Researcher: The target is a cyanobacterial thioredoxin: MVLSVNEHTFKQAVLEADGLVLVSFGTPWCGPCRILSKYLNRIDEDATHQMKVVQVNADENFKLAHDYRLKQIPTLILFDQGEVIQRIETFESRTLIREQLQAILEQVPHSA

The starting binder is a nanobody: QVQLQESGGGLVQAGGSLRLSCAASGNIFSGSSAGWYRQAPGKEREFVAGISRSGRTSYADSVKGRFTISRDNAKNTVYLQMNSLKPEDTAVYYCAVFYSPKDPDDNGRLYWGQGTQVTVSS

A model of the two together, with the target as the first chain:
């Protein structure tokens, strides 16, 4: 299960992490967000990826949504050692979300 | 498409009060969170207050204790009660709605109103 973070835990969970953190901004009820959540849960359960996955409920965390300039959800932001290295604003189709997520996974180091 | 209409702005003396309203088109408001932002001339837009679809509120430190956000889902309206106003509160105030549809092919979107001017004279 992907860890949920909020305005109070974001610094410790994301900005102070030592490696890759994939942050998913969305809501539990948004259709595309629910589709993405299925893929993210599978990635989070796969211990061979050296990437932490967290989720932020944008409905409950307006300050974070503003700080990271969200225009829509779902939005994925990849952090490396606390710095933004990639943004994926997925707003058109399920196929595009899947393809972009696959491309991220191909960049992630594997431990096994 | 969502349209937002702010009202309630105007000129007020320091220490006074205003109540801003933001009405959303359609009945999407119960499935949305909403917030107020403000922008003074020459400054970036800043967060003022937010209210989630469940009713949880949050406030910028500069307005805590003076401003109260609330919502009336039956009227598709969010309110900002502004008390103890200071000249530093002078800005255009914008309503924002974060709409998150359940349709699997629709993304959630952030909508903005046109803004309403609040001027606080000393």
């Amino acid at each position: 299960m992907v860890l949920s973070v909020n305005e109070h835990t974001f610094k410790q969970a994301v900005l102070e992490a030592d490696g890759l953190v994939l942050v998913s901004f969305g809501t539990p009820w948004c259709g595309p967000c629910r589709i993405l959540s299925k893929y993210l849960n599978r990635i989070d359960e796969d211990a061979t990826h050296q990437m932490k996955v967290v989720q932020v409920n944008a409905d409950e965390n307006f300050k974070l949504a503003h700080d990271y300039r969200l225009k829509q959800i779902p939005t994925l932001i990849l952090f490396d050692q606390g710095e933004v290295i990639q943004r994926i604003e997925t707003f058109e189709s399920r196929t595009l979300i899947r393809e972009q997520l696959q491309a991220i996974l191909e960049q992630v180091p594997h431990s096994a | 498409q969502v349209q937002l209409q702010e009202s309630g702005g105007g000129l007020v003396q320091a220490g006074g009060s205003l109540r801003l309203s933001c009405a959303a088109s359609g009945n999407i408001f119960s499935g949305s969170s909403a917030g107020w932002y403000r922008q003074a001339p020459g400054k970036e837009r800043e967060f003022v207050a937010g209210i989630s679809r469940s009713g949880r509120t949050s406030y910028a430190d500069s307005v805590k204790g003076r401003f109260t956000i609330s919502r009336d889902n039956a009227k598709n309206t969010v309110y900002l009660q502004m008390n103890s106003l200071k000249p530093e509160d002078t800005a255009v105030y914008y309503c924002a709605v974060f709409y998150s549809p359940k349709d699997p092919d629709d993304n959630g979107r952030l909508y903005w109103g046109q803004g309403t001017q609040v001027t606080v004279s000393s």

How does it sit?

Modeller: These structures and changes in binding are all computed, and none is confirmed by measurement. Numbering is sequential, not an antibody scheme. The binder's CDR3 forms backbone hydrogen bonds with target Gly31, Lys71 and Ile73. CDR1 and CDR2 meet target Asp59 and its surroundings, while the framework rests against Phe62 and His66 on a target helix.

Researcher: Take G108M. Gly108 bonds backbone to backbone with target Ile73. Is the mutant better, worse or tied?

Modeller: Better, as predicted, so it becomes the best design so far. Met108 keeps that bond. Binder Phe98 gains target Leu70 and Gln72, while binder Ser100 loosens from target Thr27 and Trp29. Replacing flexible glycine may help settle the loop.

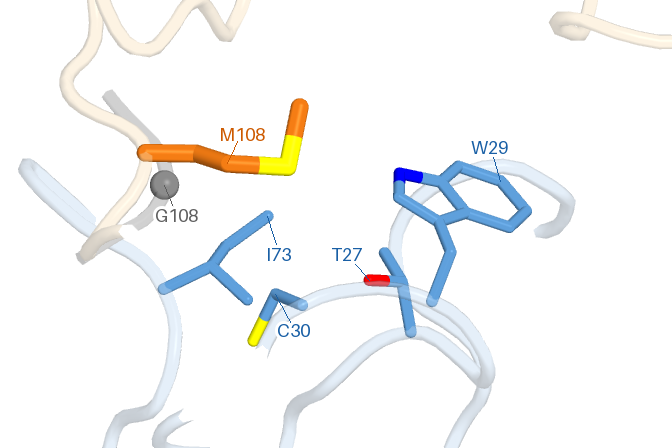
G108M near target Trp29 and Ile73, with the old side chain gray, the new one orange and target residues blue. Each close-up shows one of several predicted models, with close polar atoms joined by dashes; the text counts only contacts that most of the models share.

Researcher: In S33N with N107D, Ser33 hydrogen-bonds to target Asp59 and contacts Phe62, while Asn107 grazes target Pro32, Ile73, Pro74 and Phe91. Is binding predicted to strengthen?

Modeller: No, it appears far weaker. The mutant cannot be placed reliably on the target, so contacts cannot explain the loss or assign it to either mutation.

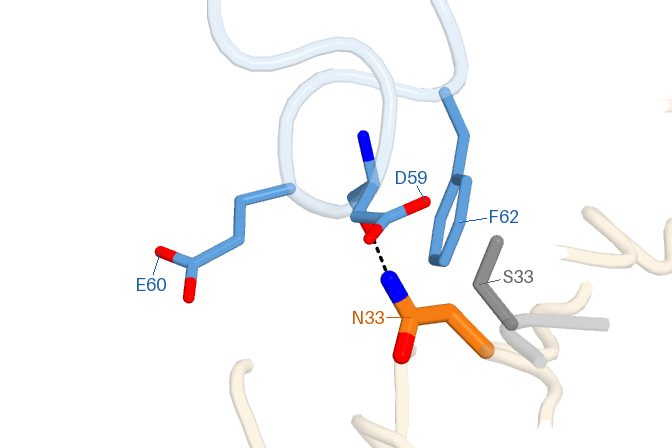
S33N with target Asp59, Glu60 and Phe62.

Researcher: Consider F98W with N107P. Phe98 lies against target Ala65, Leu70, Gln72 and Ile73, and Asn107 has only those light contacts. Would binding be unaffected?

Modeller: No, predicted binding rises, and both mutations carry forward. Trp98 spans target Leu70 through Ile73, Pro107 meets target Gln72, and binder Arg109 hydrogen-bonds to that glutamine. The larger ring may cover this loop better while proline stiffens CDR3, but their contributions are not separated here.

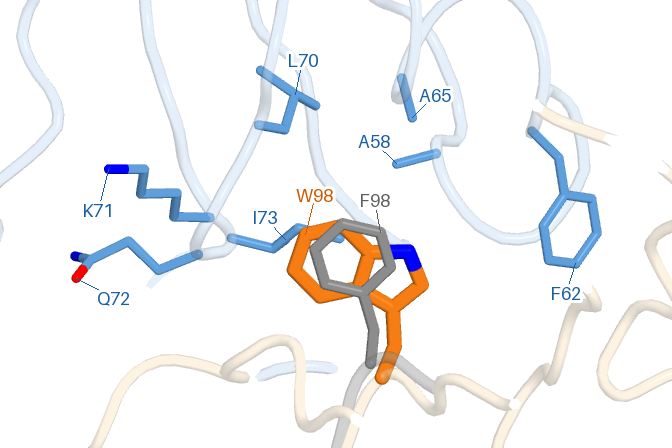
F98W beside target Leu70, Lys71, Gln72 and Ile73.

Researcher: For S52A with R109Y, Ser52 contacts target Asp59, and Arg109 has that bond to Gln72. Is binding tighter than in the best design so far?

Modeller: Yes, modelled binding is tighter, and both are kept. Ala52 still contacts target Asp59, and Tyr109 rests against Gln72. Binder Pro104 gains a backbone bond to target Gly31, and Pro107 reaches target Glu92. A better-seated CDR3 could outweigh the lost hydrogen bond.

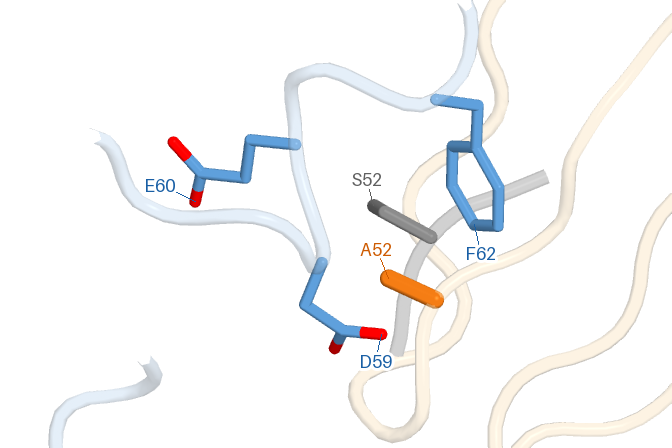
S52A near target Asp59, Glu60 and Phe62.

Researcher: W98M replaces the ring spanning target Leu70 through Ile73. How does it rate?

Modeller: Far worse, by prediction. Met98 keeps target Ile73 but leaves Leu70, Lys71 and Gln72 for Ala58, Asp59 and Phe62. Hydrophobicity alone seems insufficient, perhaps because a thin, flexible chain cannot cover the loop as a broad ring does.

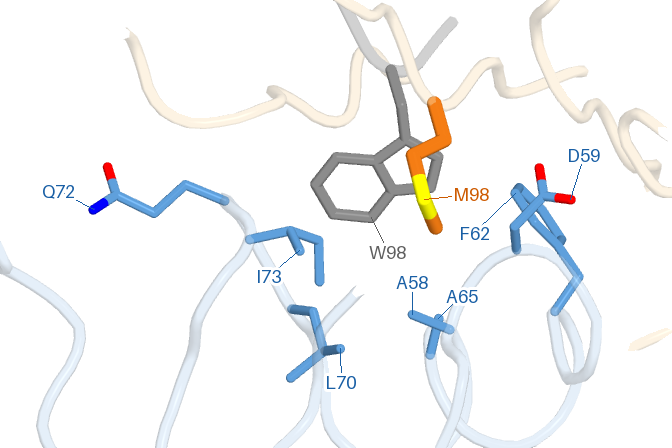
W98M among target Asp59, Phe62, Leu70, Gln72 and Ile73.

Researcher: Gly50 just brushes target Phe62. Should G50S bind more strongly?

Modeller: No, it is expected to bind more weakly. Ser50 presses against target Phe62, but binder Pro107 loses target Glu92 and Met108 loses target Trp29. Even a small side chain here may nudge the binder out of position.

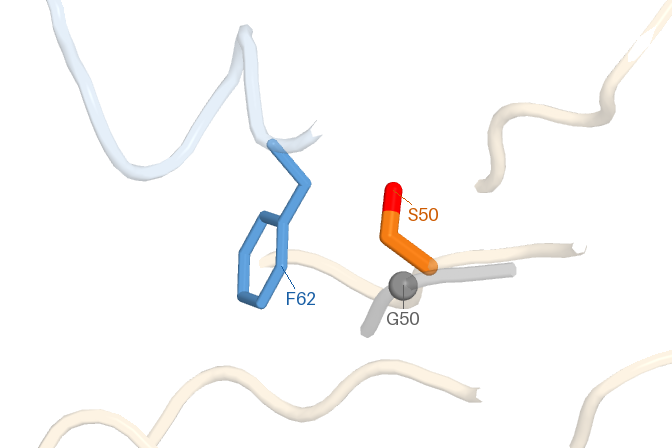
G50S beside target Phe62.

Researcher: With S58N and Y109T, Ser58 skims target Phe62 and Tyr109 leans on Gln72. Does binding stay the same?

Modeller: No, computed binding drops. Asn58 only grazes target Glu7 and Glu60, Thr109 hardly reaches Lys71 and Gln72, and binder Pro104 loses its bond to target Gly31. Threonine may be too short, though S58N could contribute.

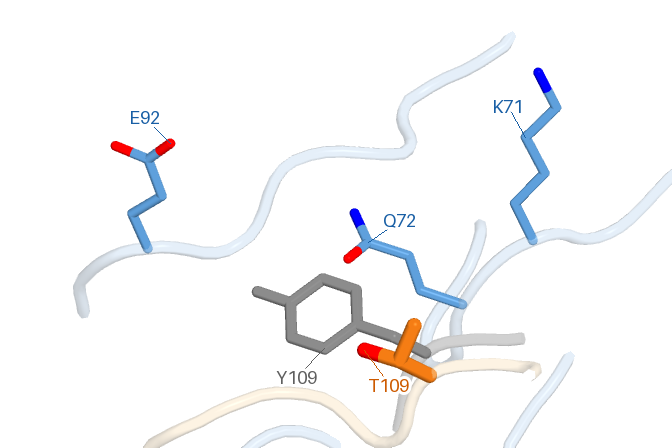
Y109T near target Lys71, Gln72 and Glu92.

Researcher: Pair Y109T with A52S instead, where Ala52 contacts target Asp59. Is that tighter than the best design so far?

Modeller: No, predicted binding is weaker. Ser52 contacts target Asp59 and Phe62, but Thr109 again makes scant contact, and binder Met108 loses its packing with target Trp29 and Ile73. The shared threonine is a suspect, although it is not isolated.

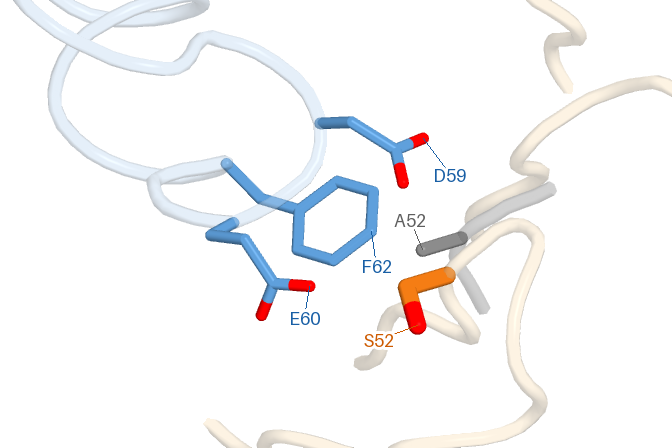
A52S near target Asp59, Glu60 and Phe62.

Researcher: In A52E with D106Q, Ala52 sits against target Asp59 and Asp106 brushes Pro32. Better, worse or tied?

Modeller: Far worse in the prediction. Glu52 shifts to target Glu60, and binder Arg53 loses its backbone bond to target Asp59. Gln106 remains peripheral. A longer, negative side chain beside two target acids is the likelier cause.

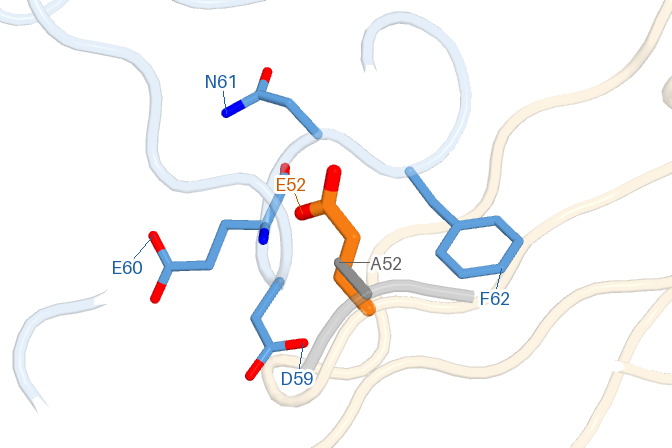
A52E near target Asp59 and Glu60, with the old binder overlaid on the new pose.

Researcher: W98F with Y109T changes the rings against target Leu70 through Ile73 and against Gln72, respectively. Is stronger binding expected?

Modeller: No, it appears far weaker. Phe98 contacts target Phe62, Ala65 and Ile73, leaving the rest of that loop, and Thr109 again makes little contact. The drop exceeds those of the other Y109T mutants, suggesting that tryptophan's size matters.

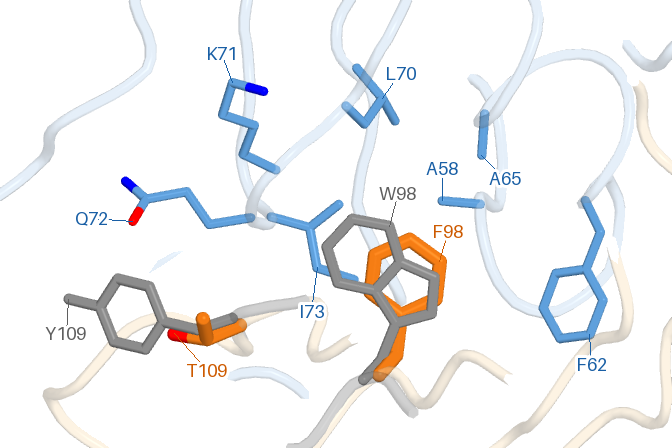
W98F and Y109T with target Phe62, Leu70, Gln72 and Ile73.

Researcher: For P107N with Y109R, Pro107 contacts target Pro32 and Glu92, and Tyr109 contacts Gln72. Would binding be unchanged?

Modeller: No, modelled binding falls. Asn107 makes only glancing contacts, and although Arg109 hydrogen-bonds to target Gln72, binder Pro104 loses its bond to target Gly31. Rings may seat this loop better than the original polar pair does.

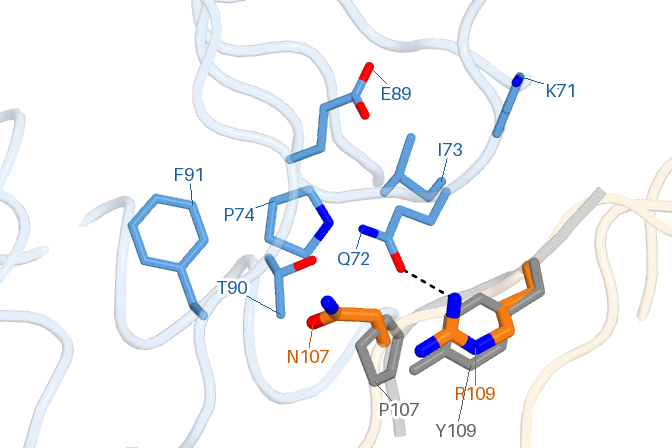
P107N and Y109R near target Gln72, Pro74 and Phe91.

Researcher: G50D replaces the glycine that brushes target Phe62. Does it bind more tightly than the best design so far?

Modeller: No, predicted binding is much weaker. Asp50 contacts target Phe62 and bonds to its backbone, but binder Ala52 loses target Asp59. Serine also fared poorly, so space seems scarce, and burying a charge probably adds to the cost.

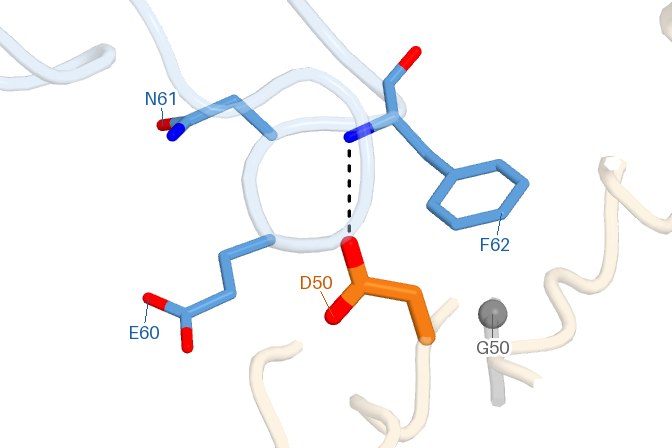
G50D near target Glu60, Asn61 and Phe62.

Researcher: Leu110 lies against target Lys71 and bonds with its backbone. Where does L110F land?

Modeller: It is predicted to be worse. Phe110 keeps both interactions, so the contacts do not explain the decline.

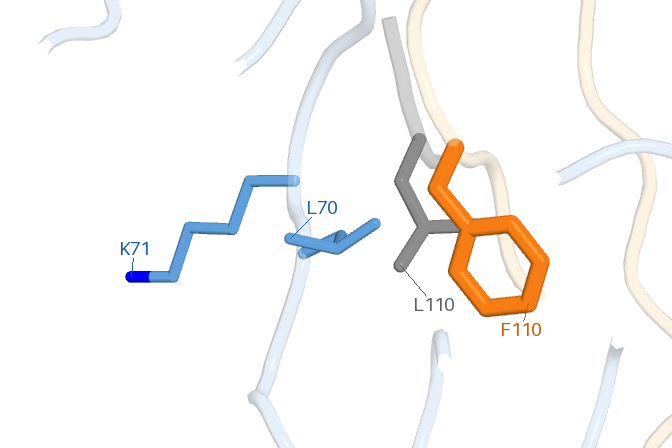
L110F beside target Leu70 and Lys71.

Researcher: In A34I with R53M, Ala34 skims target Phe62, while Arg53 contacts target Trp29 and makes a backbone bond to Asp59. Is binding predicted to improve?

Modeller: No, it appears weaker. Ile34 still only skims target Phe62, and Met53 holds no lasting target contact. Losing an arginine that links an aromatic ring and an acid plausibly matters, though A34I may share responsibility.

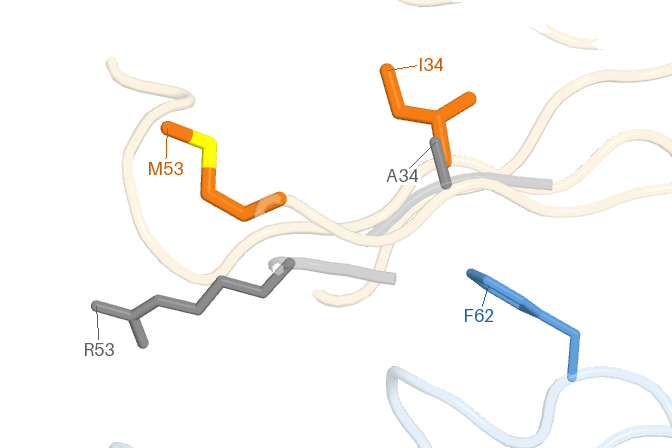
R53M and A34I with target Phe62, the old binder overlaid on the new pose.

Researcher: With A34F and D105Y, Ala34 has that faint contact and Asp105 grazes target Pro32. Is binding unaffected?

Modeller: No, computed binding drops. Tyr105 reaches target Ile35, but Phe34 gains nothing, and the backbone bonds from binder Arg53 to target Asp59 and binder Pro104 to target Gly31 disappear. Added bulk at either position may disturb the loops.

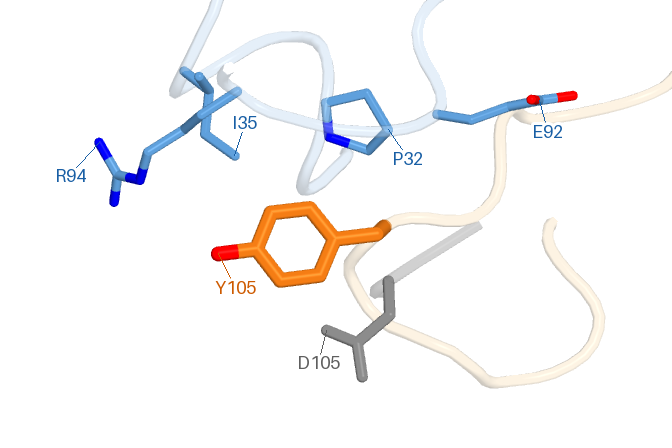
D105Y near target Pro32, Ile35, Glu92 and Arg94.

Researcher: Met108 now lies against target Trp29 and Ile73, besides bonding to the latter's backbone. Does M108G bind more tightly than the best design so far?

Modeller: No, it is expected to bind more weakly. Gly108 keeps the backbone bond but loses the packing, and binder Pro104 releases target Gly31. This supports the idea that methionine fills a hydrophobic space and steadies CDR3.

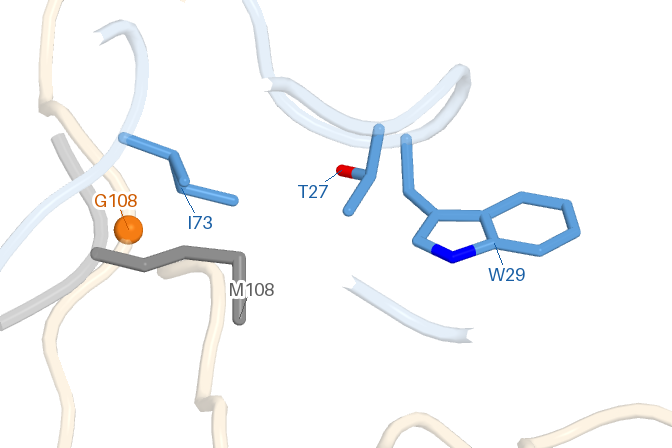
M108G near target Thr27, Trp29 and Ile73.

Researcher: Arg56 now only brushes target Glu60. Is R56T better, worse or tied?

Modeller: A predicted tie, so Arg56 stays. Thr56 has no steady contact with the target, suggesting that this charge pairing contributes little.

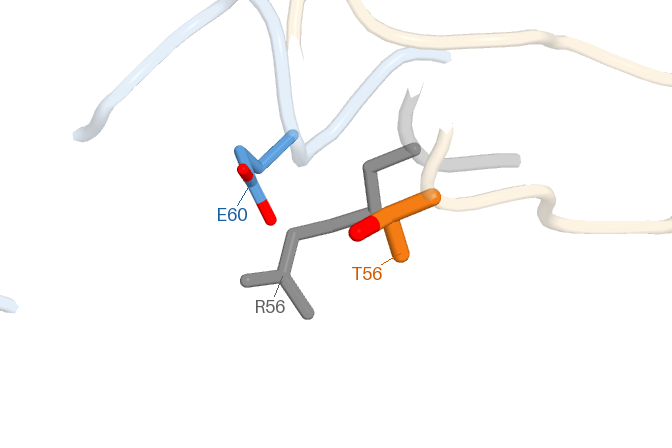
R56T near target Glu60.

Researcher: P107Y replaces the proline against target Pro32 and Glu92. Is stronger binding predicted?

Modeller: No, it appears comparable, and proline stays. Tyr107 contacts target Pro32, Pro74 and Phe91, while the bond to target Gly31 passes from binder Pro104 to Asp105. Broader packing may compensate for proline's rigidity.

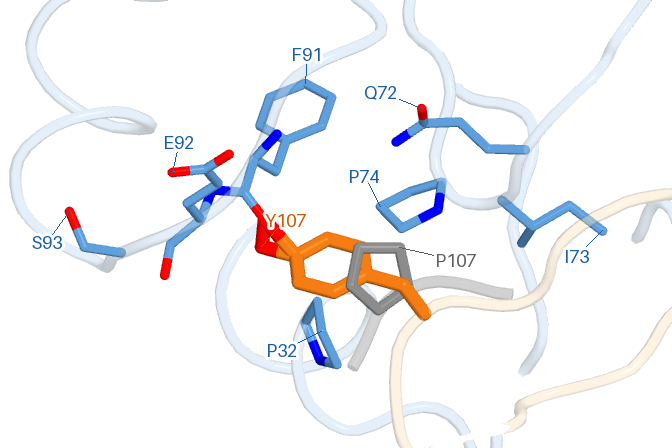
P107Y among target Pro32, Pro74, Phe91 and Glu92.

Researcher: Asp105 grazes target Pro32. Would D105I leave binding unaffected?

Modeller: Yes, predicted binding is essentially unchanged, and aspartate stays. Ile105 is just as peripheral, so the charge here seems unimportant.

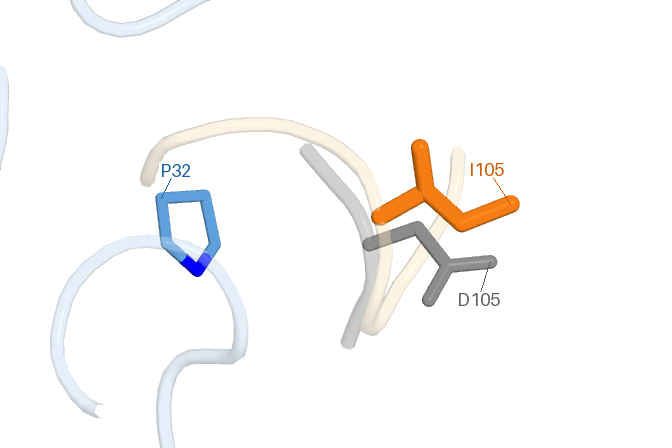
D105I near target Pro32.

Researcher: Which design is best overall?

Modeller: The one carrying S52A, F98W, N107P, G108M and R109Y. It is predicted to bind far better than the start, with moderate confidence in its interface.

Its sequence is: QVQLQESGGGLVQAGGSLRLSCAASGNIFSGSSAGWYRQAPGKEREFVAGIARSGRTSYADSVKGRFTISRDNAKNTVYLQMNSLKPEDTAVYYCAVWYSPKDPDDPMYLYWGQGTQVTVSS

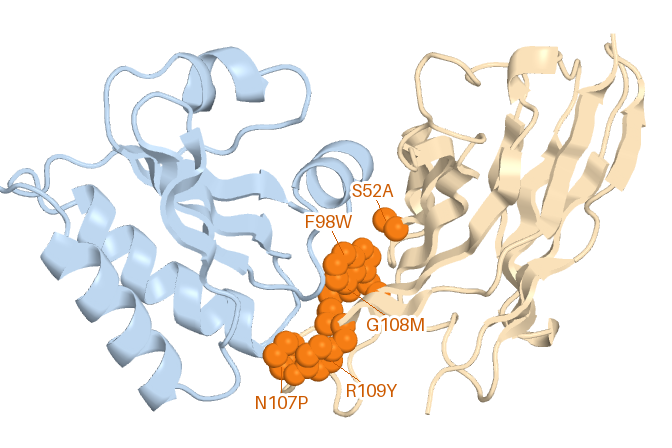
The final complex, with the target pale blue, the binder pale orange and side chains that differ from the start as orange spheres.

Researcher: What does this target want from a binder?

Modeller: The predictions favor a CDR3 that bonds with the backbone of target Gly31, Lys71 and Ile73. Binder Trp98 covers the target's Leu70 to Ile73 loop, and Met108 supplies hydrophobic packing against target Trp29 and Ile73. Leucine suits binder position 110, proline or tyrosine suits 107, and tyrosine looks useful at 109, though it is never changed alone. Binder Ser33 and Arg53 hold target Asp59, while the framework covers target Phe62 and His66.

The predictions also favor glycine at binder position 50 and a small, neutral residue at 52, whereas 56 and 105 tolerate some change. They argue against shrinking Trp98 or Met108, crowding target Phe62, and adding negative charge near target Asp59 and Glu60.